# Fitting a minibinder to a Bacteroidales lysozyme

The target is a lysozyme from Bacteroidales, or possibly one domain of it: MSTQENNQYSPTSGNQHISIRGIKLIKDFESLRLKAYRCPAGVWTIGYGHTAGVRPHDTIDELEAERLLVNDLIPIEELVIRECDSINQNQLDALVSFVFNVGISAFLRSTLLRCVKANPANPNIRNEFARWNKAKGVLLAGLIRRRRAEANLYFA

The starting design is a minibinder of 65 residues: MTAKDKGRIVVLALLLRGEPIDTDEQMKAFKKSIRKQLLDKGDKKAYRYALRYADEVRRELKAEQ

Predicted starting complex, target first:
Amino acid sequence: MSTQENNQYSPTSGNQHISIRGIKLIKDFESLRLKAYRCPAGVWTIGYGHTAGVRPHDTIDELEAERLLVNDLIPIEELVIRECDSINQNQLDALVSFVFNVGISAFLRSTLLRCVKANPANPNIRNEFARWNKAKGVLLAGLIRRRRAEANLYFA
Amino acid sequence: MTAKDKGRIVVLALLLRGEPIDTDEQMKAFKKSIRKQLLDKGDKKAYRYALRYADEVRRELKAEQ
Repeated sequence: MSTQENNQYSPTSGNQHISIRGIKLIKDFESLRLKAYRCPAGVWTIGYGHTAGVRPHDTIDELEAERLLVNDLIPIEELVIRECDSINQNQLDALVSFVFNVGISAFLRSTLLRCVKANPANPNIRNEFARWNKAKGVLLAGLIRRRRAEANLYFA
Repeated sequence: MTAKDKGRIVVLALLLRGEPIDTDEQMKAFKKSIRKQLLDKGDKKAYRYALRYADEVRRELKAEQ
């Protein structure tokens, strides 16, 4: 049992969850809908972008929307922690917000992730957040503001 | 979903709705809300985790001051 034991330990336990500060950041940039609607891609959606199990005419209250959001963040937290094993709470919060917005596939392919893995203190990480400012090729002021808020949290 | 996750989710949802935890009286009321959302619905394990997590969050928020 000597060949790999030091290289296989990768702690994922403990207090590696998005904080309430991180969730509030997400909510600042997400719309709340208490009645089911179709998103632009035609998927039944409710709350803060929740889609699993949503039926036409579903309704929820604000407490349930919060529960769905926190629950939907769990797999994103797990992904970020798995990819980035040396980040602090603020960095975790910022990256989870980023992944929630841009999606897992985009994050996994991003230069942002590569920079964080190489050195989470690299100041160029701010620019790597900032690059994600377009939808369908169109520069959006809302995305510029969001990326700036995420980068500010990351380095706070 | 684990009982730990269920407990954490309820505590965070209550905090996000603005239920305060700064004073002992506020924390007592907060724990009544946790009981209503978990224990009264039969989620005993999640309820226990939620109580511990709420105490932890309060300590962490106080330490940041």

The site on the target is mostly helical. One stretch supplies Ile20, Ile23, Lys24 and Lys27, with His17 in a nearby loop. Another supplies Glu62, Leu63, Glu66, Arg67, Val70, Asn71, Ile74 and Glu77, so nonpolar side chains lie among charged ones.

Every structure and outcome here comes from computer prediction, and none has been tested in the laboratory. All swaps are made in the binder, and each mutant is compared with the working design, meaning the best one so far. At the outset this is the starting design, which the model cannot place on the target with confidence.

## The binder's helices

What happens with Gln37Leu in the second helix and Glu56Gln in the third?

The mutant ranks worse, and neither swap is kept. One trades a polar amide for a nonpolar side chain, and the other removes a negative charge. The binder's placement is uncertain both before and after, so contacts cannot explain the result.

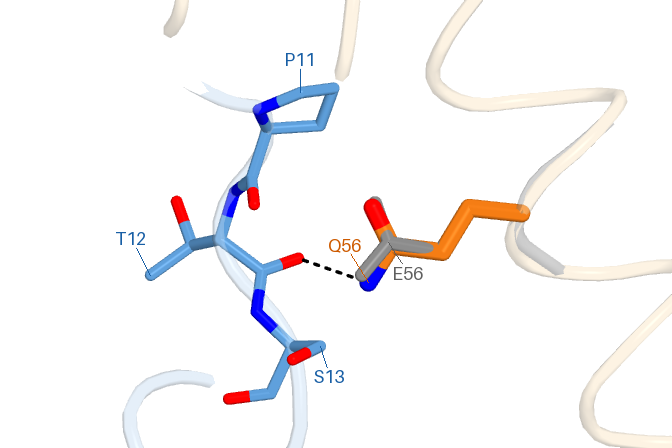
Glu56Gln near target Pro11, Thr12 and Ser13, with the old side chain in gray, the new one in orange and target residues in blue. Here and below, any dashes link polar atoms that lie close in one sampled model; a bond that most other predictions lack is treated as absent in the text.

How do Ile9Asp and Arg17Ser, both in the first helix, fare together?

Their predicted effect is negative. The helix exchanges a hydrophobic side chain for an acid and also loses a long, positively charged one. Either loss could matter, and there is no dependable pose to help tell them apart.

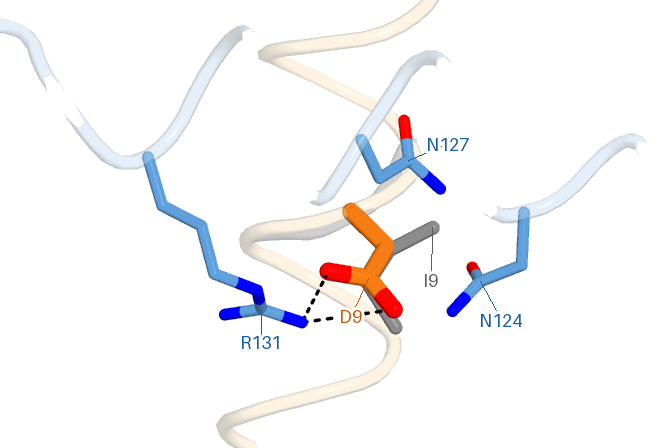
Ile9Asp with target Asn124, Asn127 and Arg131, the old binder laid onto the new pose.

What about Asp5Glu with Ala13Tyr, in the same helix?

This pair underperforms in silico. Position 5 keeps its charge and grows by one carbon, while position 13 goes from a methyl group to a bulky ring. Crowding by the tyrosine is conceivable, but that swap is not tried alone and the pose remains unsettled.

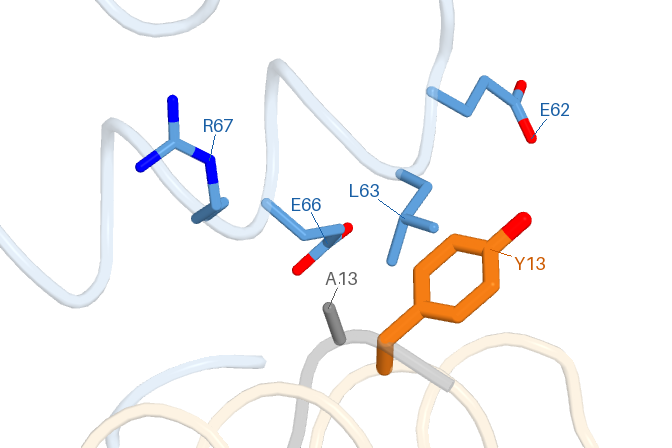
Ala13Tyr beside target Glu62, Leu63, Glu66 and Arg67.

What comes of combining Leu16Glu in the first helix with Gln37Trp in the second?

By the model, the mutant is less likely to bind. A nonpolar side chain becomes charged, and an amide becomes a large aromatic group. Neither design has trustworthy contacts to show which swap is responsible.

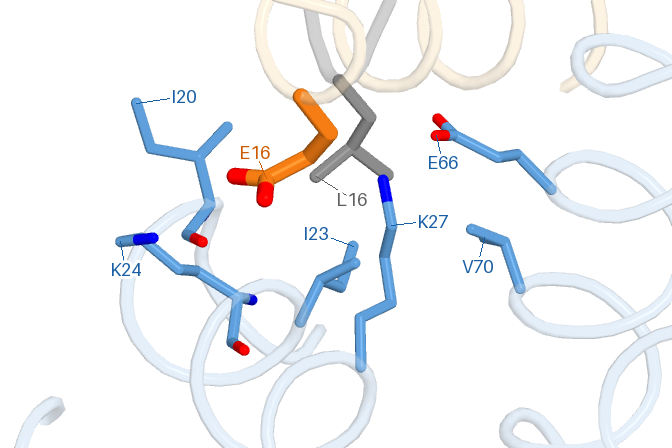
Leu16Glu among target Ile20, Ile23, Lys24, Lys27, Glu66 and Val70.

Does Lys41Ser, in the second helix, make a difference?

It ranks about the same, so the working design keeps its lysine. Replacing a long, positive side chain with a short hydroxyl leaves the placement unresolved, and this charge does not appear decisive in the starting design.

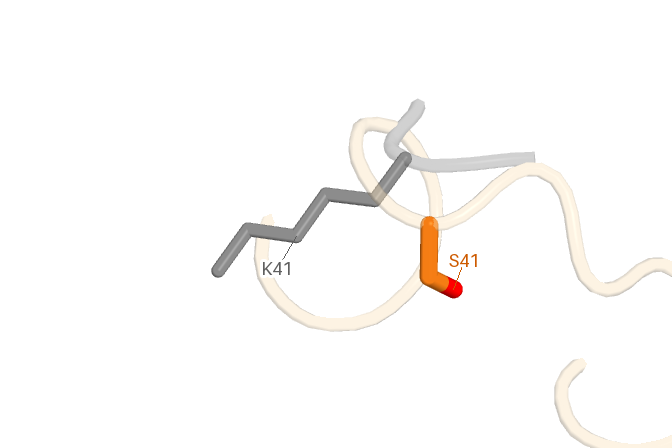
Lys41Ser, with no target residue close enough to be drawn.

## Along the first helix

How does the design respond to Arg8Ala plus Leu15Glu?

It ranks worse. Both swaps make the first helix more negative, and the second also removes a hydrophobic side chain. With the docking still uncertain, the effects of charge and of lost nonpolar surface cannot be separated.

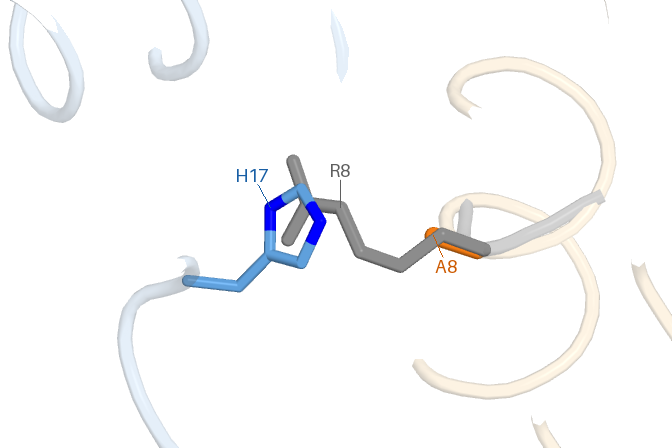
Arg8Ala near target His17.

What does Ile9Thr do by itself?

The predicted effect is negative. Threonine branches close to the backbone, as isoleucine does, but it is smaller and carries a hydroxyl. There are no reliable contacts to compare, though the result suggests that branching alone is not enough at position 9.

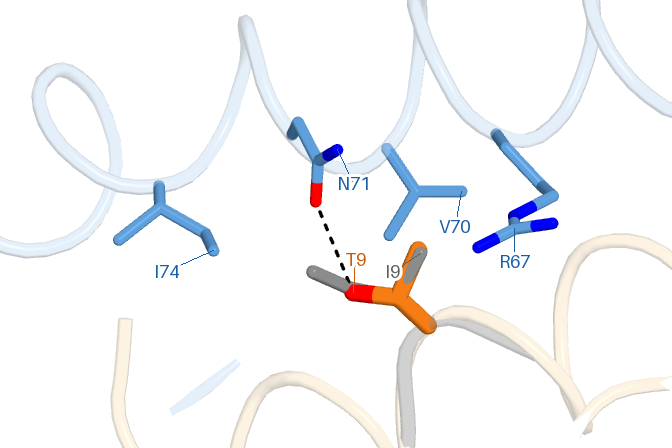
Ile9Thr with target Arg67, Val70, Asn71 and Ile74.

And if two neighbors change together, as Arg8Asn and Ile9Glu?

The mutant underperforms the working design in silico. A short amide replaces the long, basic arginine, and an acid replaces the isoleucine. The model settles on no position for this binder either, leaving the cause open.

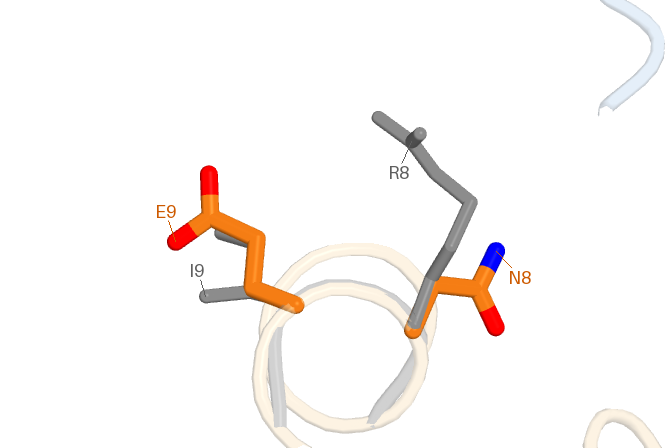
Arg8Asn and Ile9Glu, with no target residue near enough to show.

How does Arg8Tyr fare alone?

It leaves the design less likely to bind, according to the model. Tyrosine is large and can form hydrogen bonds, but it lacks arginine's charge and flexibility. One of those properties may matter at position 8, although no firm pose supports that inference.

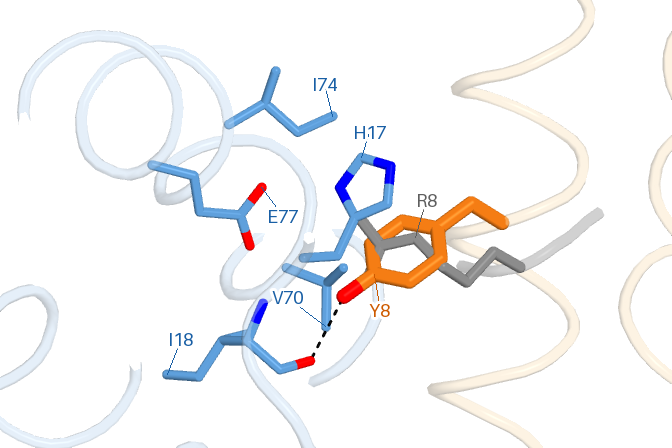
Arg8Tyr with target His17, Ile18, Val70, Ile74 and Glu77.

What is the effect of Ile9Leu?

This mutant ranks worse. Leucine matches isoleucine in size and is similarly hydrophobic, but it branches one carbon farther from the backbone. Position 9 therefore seems sensitive to shape as well as polarity, even though its contacts cannot be read from these uncertain poses.

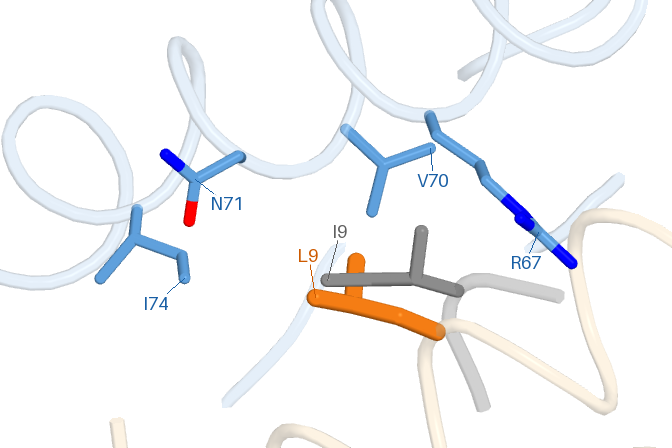
Ile9Leu beside target Arg67, Val70, Asn71 and Ile74.

What does Ile9Asp do without a second swap?

It underperforms in silico, again with no secure placement. Aspartate is short, charged and a relatively poor helix former. Taken with threonine and leucine, it suggests that position 9 favors isoleucine's particular combination of nonpolar bulk and shape.

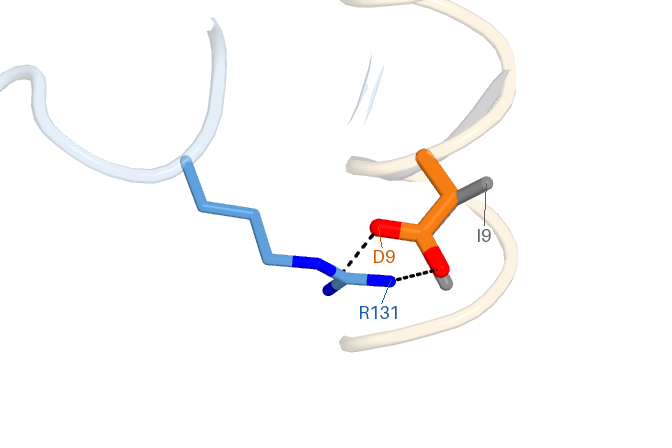
Ile9Asp with target Arg131, the old binder laid onto the new pose.

## Position 37, the first helix and the loops

How do Leu16Tyr in the first helix and Gln37Tyr in the second work out?

The predicted effect is negative, and the starting design remains the working design. Both swaps introduce aromatic bulk without producing a well-defined complex. As with the earlier pair at these positions, the cost cannot be assigned to either one.

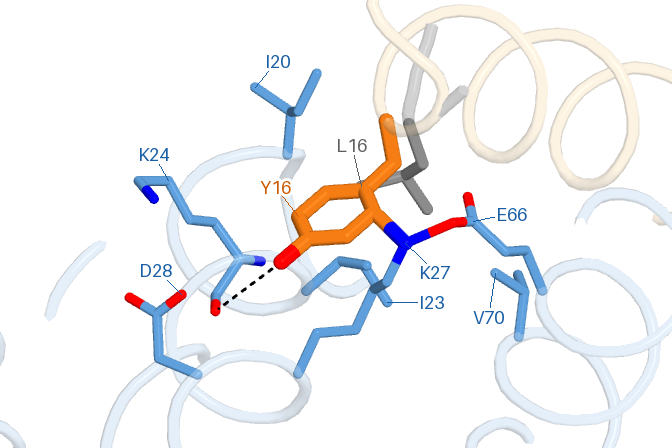
Leu16Tyr among target residues including Ile20, Ile23, Lys27 and Glu66.

What follows from Pro20Gly in a loop together with Gln37Glu?

The mutant ranks better and becomes the working design, carrying both swaps forward. Where the placement was uncertain, contacts can now be read. Binder Glu37 rests against target Leu63 and forms a salt bridge with target Arg67, a pairing that neutral glutamine cannot make.

Binder Gly20 has no lasting contact with the target, but replacing rigid proline with flexible glycine may let the helices settle differently. The salt bridge is the more visible explanation, yet neither swap is tested alone.

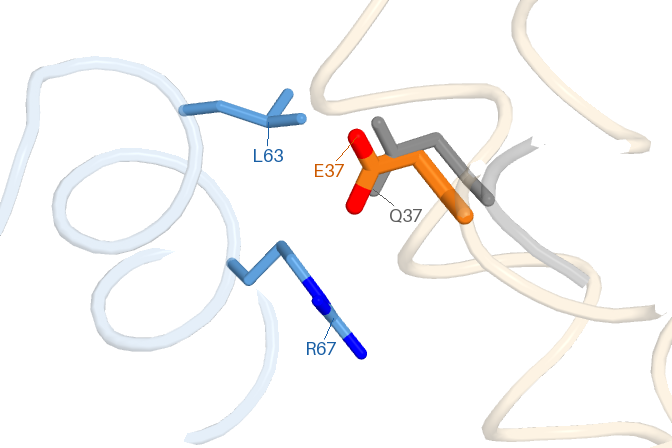
Gln37Glu with target Leu63 and Arg67.

Does Asp43Asn, in a binder loop, change anything?

It outperforms the working design in silico and is kept. Neither the aspartate nor the asparagine touches the target consistently, but elsewhere binder Arg8 gains a salt bridge with target Glu77. Removing a negative charge may adjust the loop or the binder's overall electrostatics. The effect appears indirect, since contacts at position 43 do not explain it.

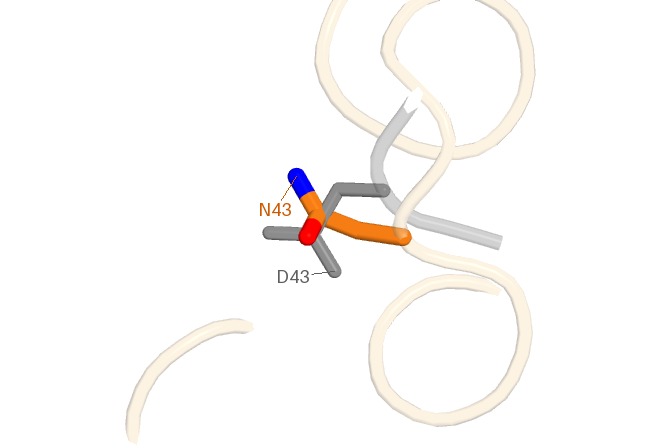
Asp43Asn, with no target residue close enough to appear.

## Around target Glu62 and Leu63

What happens when Arg17Ile in the first helix joins Val57His in the third?

By the model, this mutant is far more likely to bind, and both swaps enter the working design. Binder Arg17 lies against target Leu63, whereas Ile17 meets both Leu63 and Glu62 of the target. Toward the other end of the helix, binder Asp5 gains contact with target Ile74.

A compact, nonpolar side chain plausibly suits the leucine and the carbon stem of the glutamate. Position 57 makes no persistent target contact before or after, but it could act through the binder's fold, so the gain belongs to the pair.

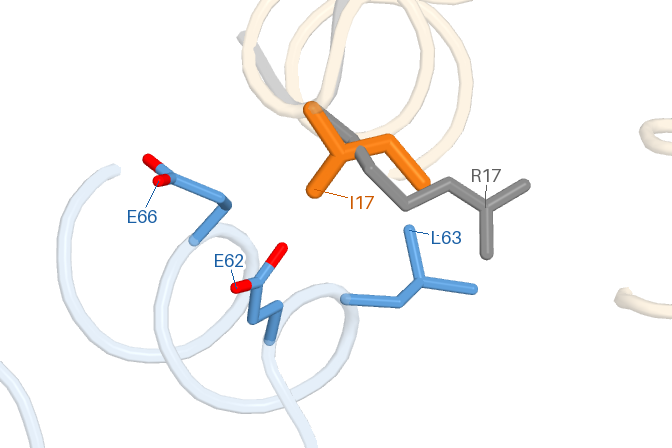
Arg17Ile beside target Glu62, Leu63 and Glu66.

How do Leu14Lys and Ile17Met, both in the first helix, compare?

They rank far worse and are not kept. In the working design, binder Leu14 and Ile17 both press against target Leu63, and Ile17 also reaches target Glu62. After the swaps, the model can no longer place the binder reliably. A charge in this nonpolar cluster is a plausible cause, though the more flexible methionine may also fit less well.

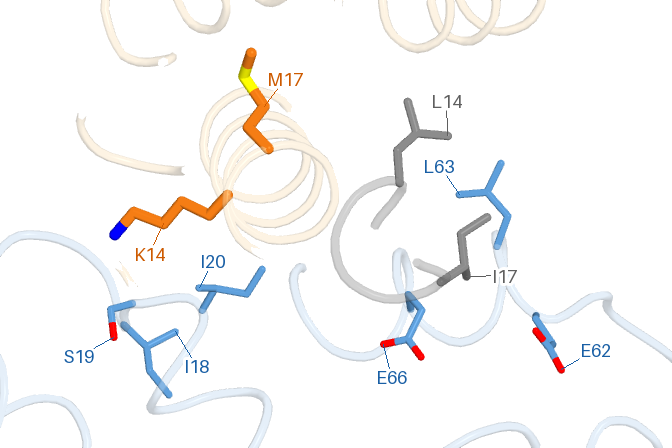
Leu14Lys and Ile17Met laid onto the earlier pose, with target residues including Ile20, Glu62, Leu63 and Glu66.

## Around target His17 and Glu77

What does Arg8Tyr in the first helix do alongside Glu37Lys in the second?

The predicted effect is strongly negative, so the working design stands. Binder Arg8 lies against target His17, forms a hydrogen bond to it and makes a salt bridge with target Glu77. Tyr8 still touches that histidine, and it adds contact with target Val70 and a hydrogen bond to the backbone of target Ile18, but both of arginine's polar links are lost.

Binder Lys37 retains the contact with target Leu63 while reversing the charge at that position. The pose shifts, bringing binder Asp5 close to target Glu78, which is also negative. Poorer charge matching may thus outweigh the new contacts. Arg8Tyr also ranks worse alone in the starting design, but its share of this large drop is unknown.

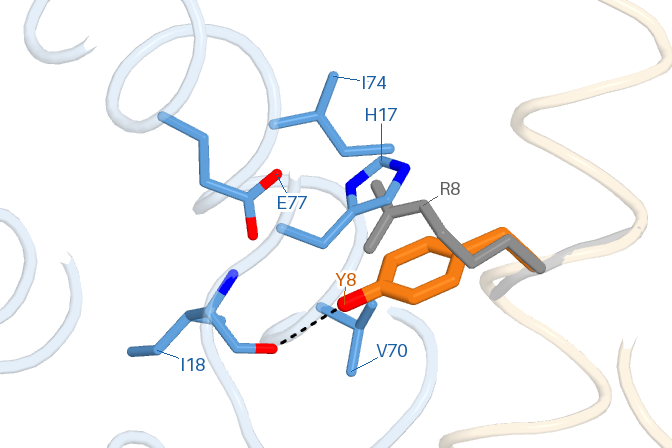
Arg8Tyr with target His17, Ile18, Val70, Ile74 and Glu77, the old binder laid onto the new pose.

## The whole interface

The best design carries Arg17Ile, Pro20Gly, Gln37Glu, Asp43Asn and Val57His. It ranks far better than the start, and its interface is predicted with confidence.

Its sequence is: MTAKDKGRIVVLALLLIGEGIDTDEQMKAFKKSIRKELLDKGNKKAYRYALRYADEHRRELKAEQ

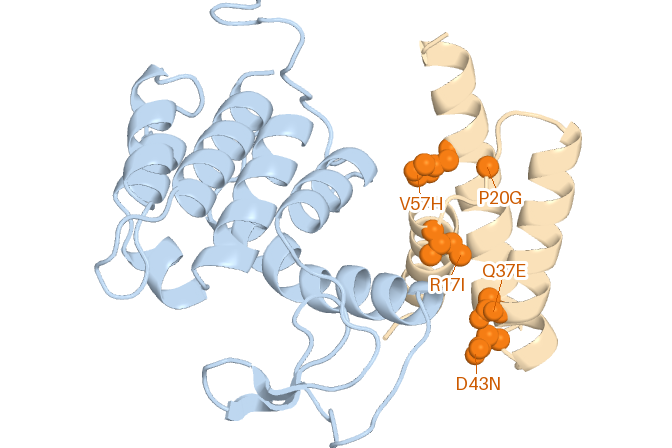
The final complex, with the target in pale blue, the binder in pale orange and the side chains that differ from the start as orange spheres.

What does this target want from a binder?

The predictions favor a first helix with a nonpolar core of contacts. Binder Ile9 sits against target Arg67, Val70 and Asn71, binder Leu12 against target Val70, and the small binder Ala13 against target Glu66 and Arg67. Binder Leu15 and Leu16 cover target Ile20, with Leu16 also touching target Ile23 and making a backbone hydrogen bond to target Lys27. Binder Leu14 and Ile17 gather around target Leu63.

Around that core, the favored design uses charged side chains. Binder Arg8 reaches target His17 and Glu77, and binder Asp5 leans on target Ile74. Binder Glu37 adds to the cover of target Leu63, although its earlier salt bridge with target Arg67 is absent from the final interface. Binder Lys41 sits near that same arginine, a possible repulsion, but Lys41Ser makes no clear difference in the starting design. Binder Gly20, Asn43 and His57 are kept without steady target contacts, and only Asn43 is shown to help by itself.

The predictions argue against leucine, threonine or aspartate at position 9, and against tyrosine at position 8. More tentatively, because the evidence comes from paired swaps, they disfavor charges at positions 14 to 16, aromatic bulk at 13, 16 or 37, and lysine at 37.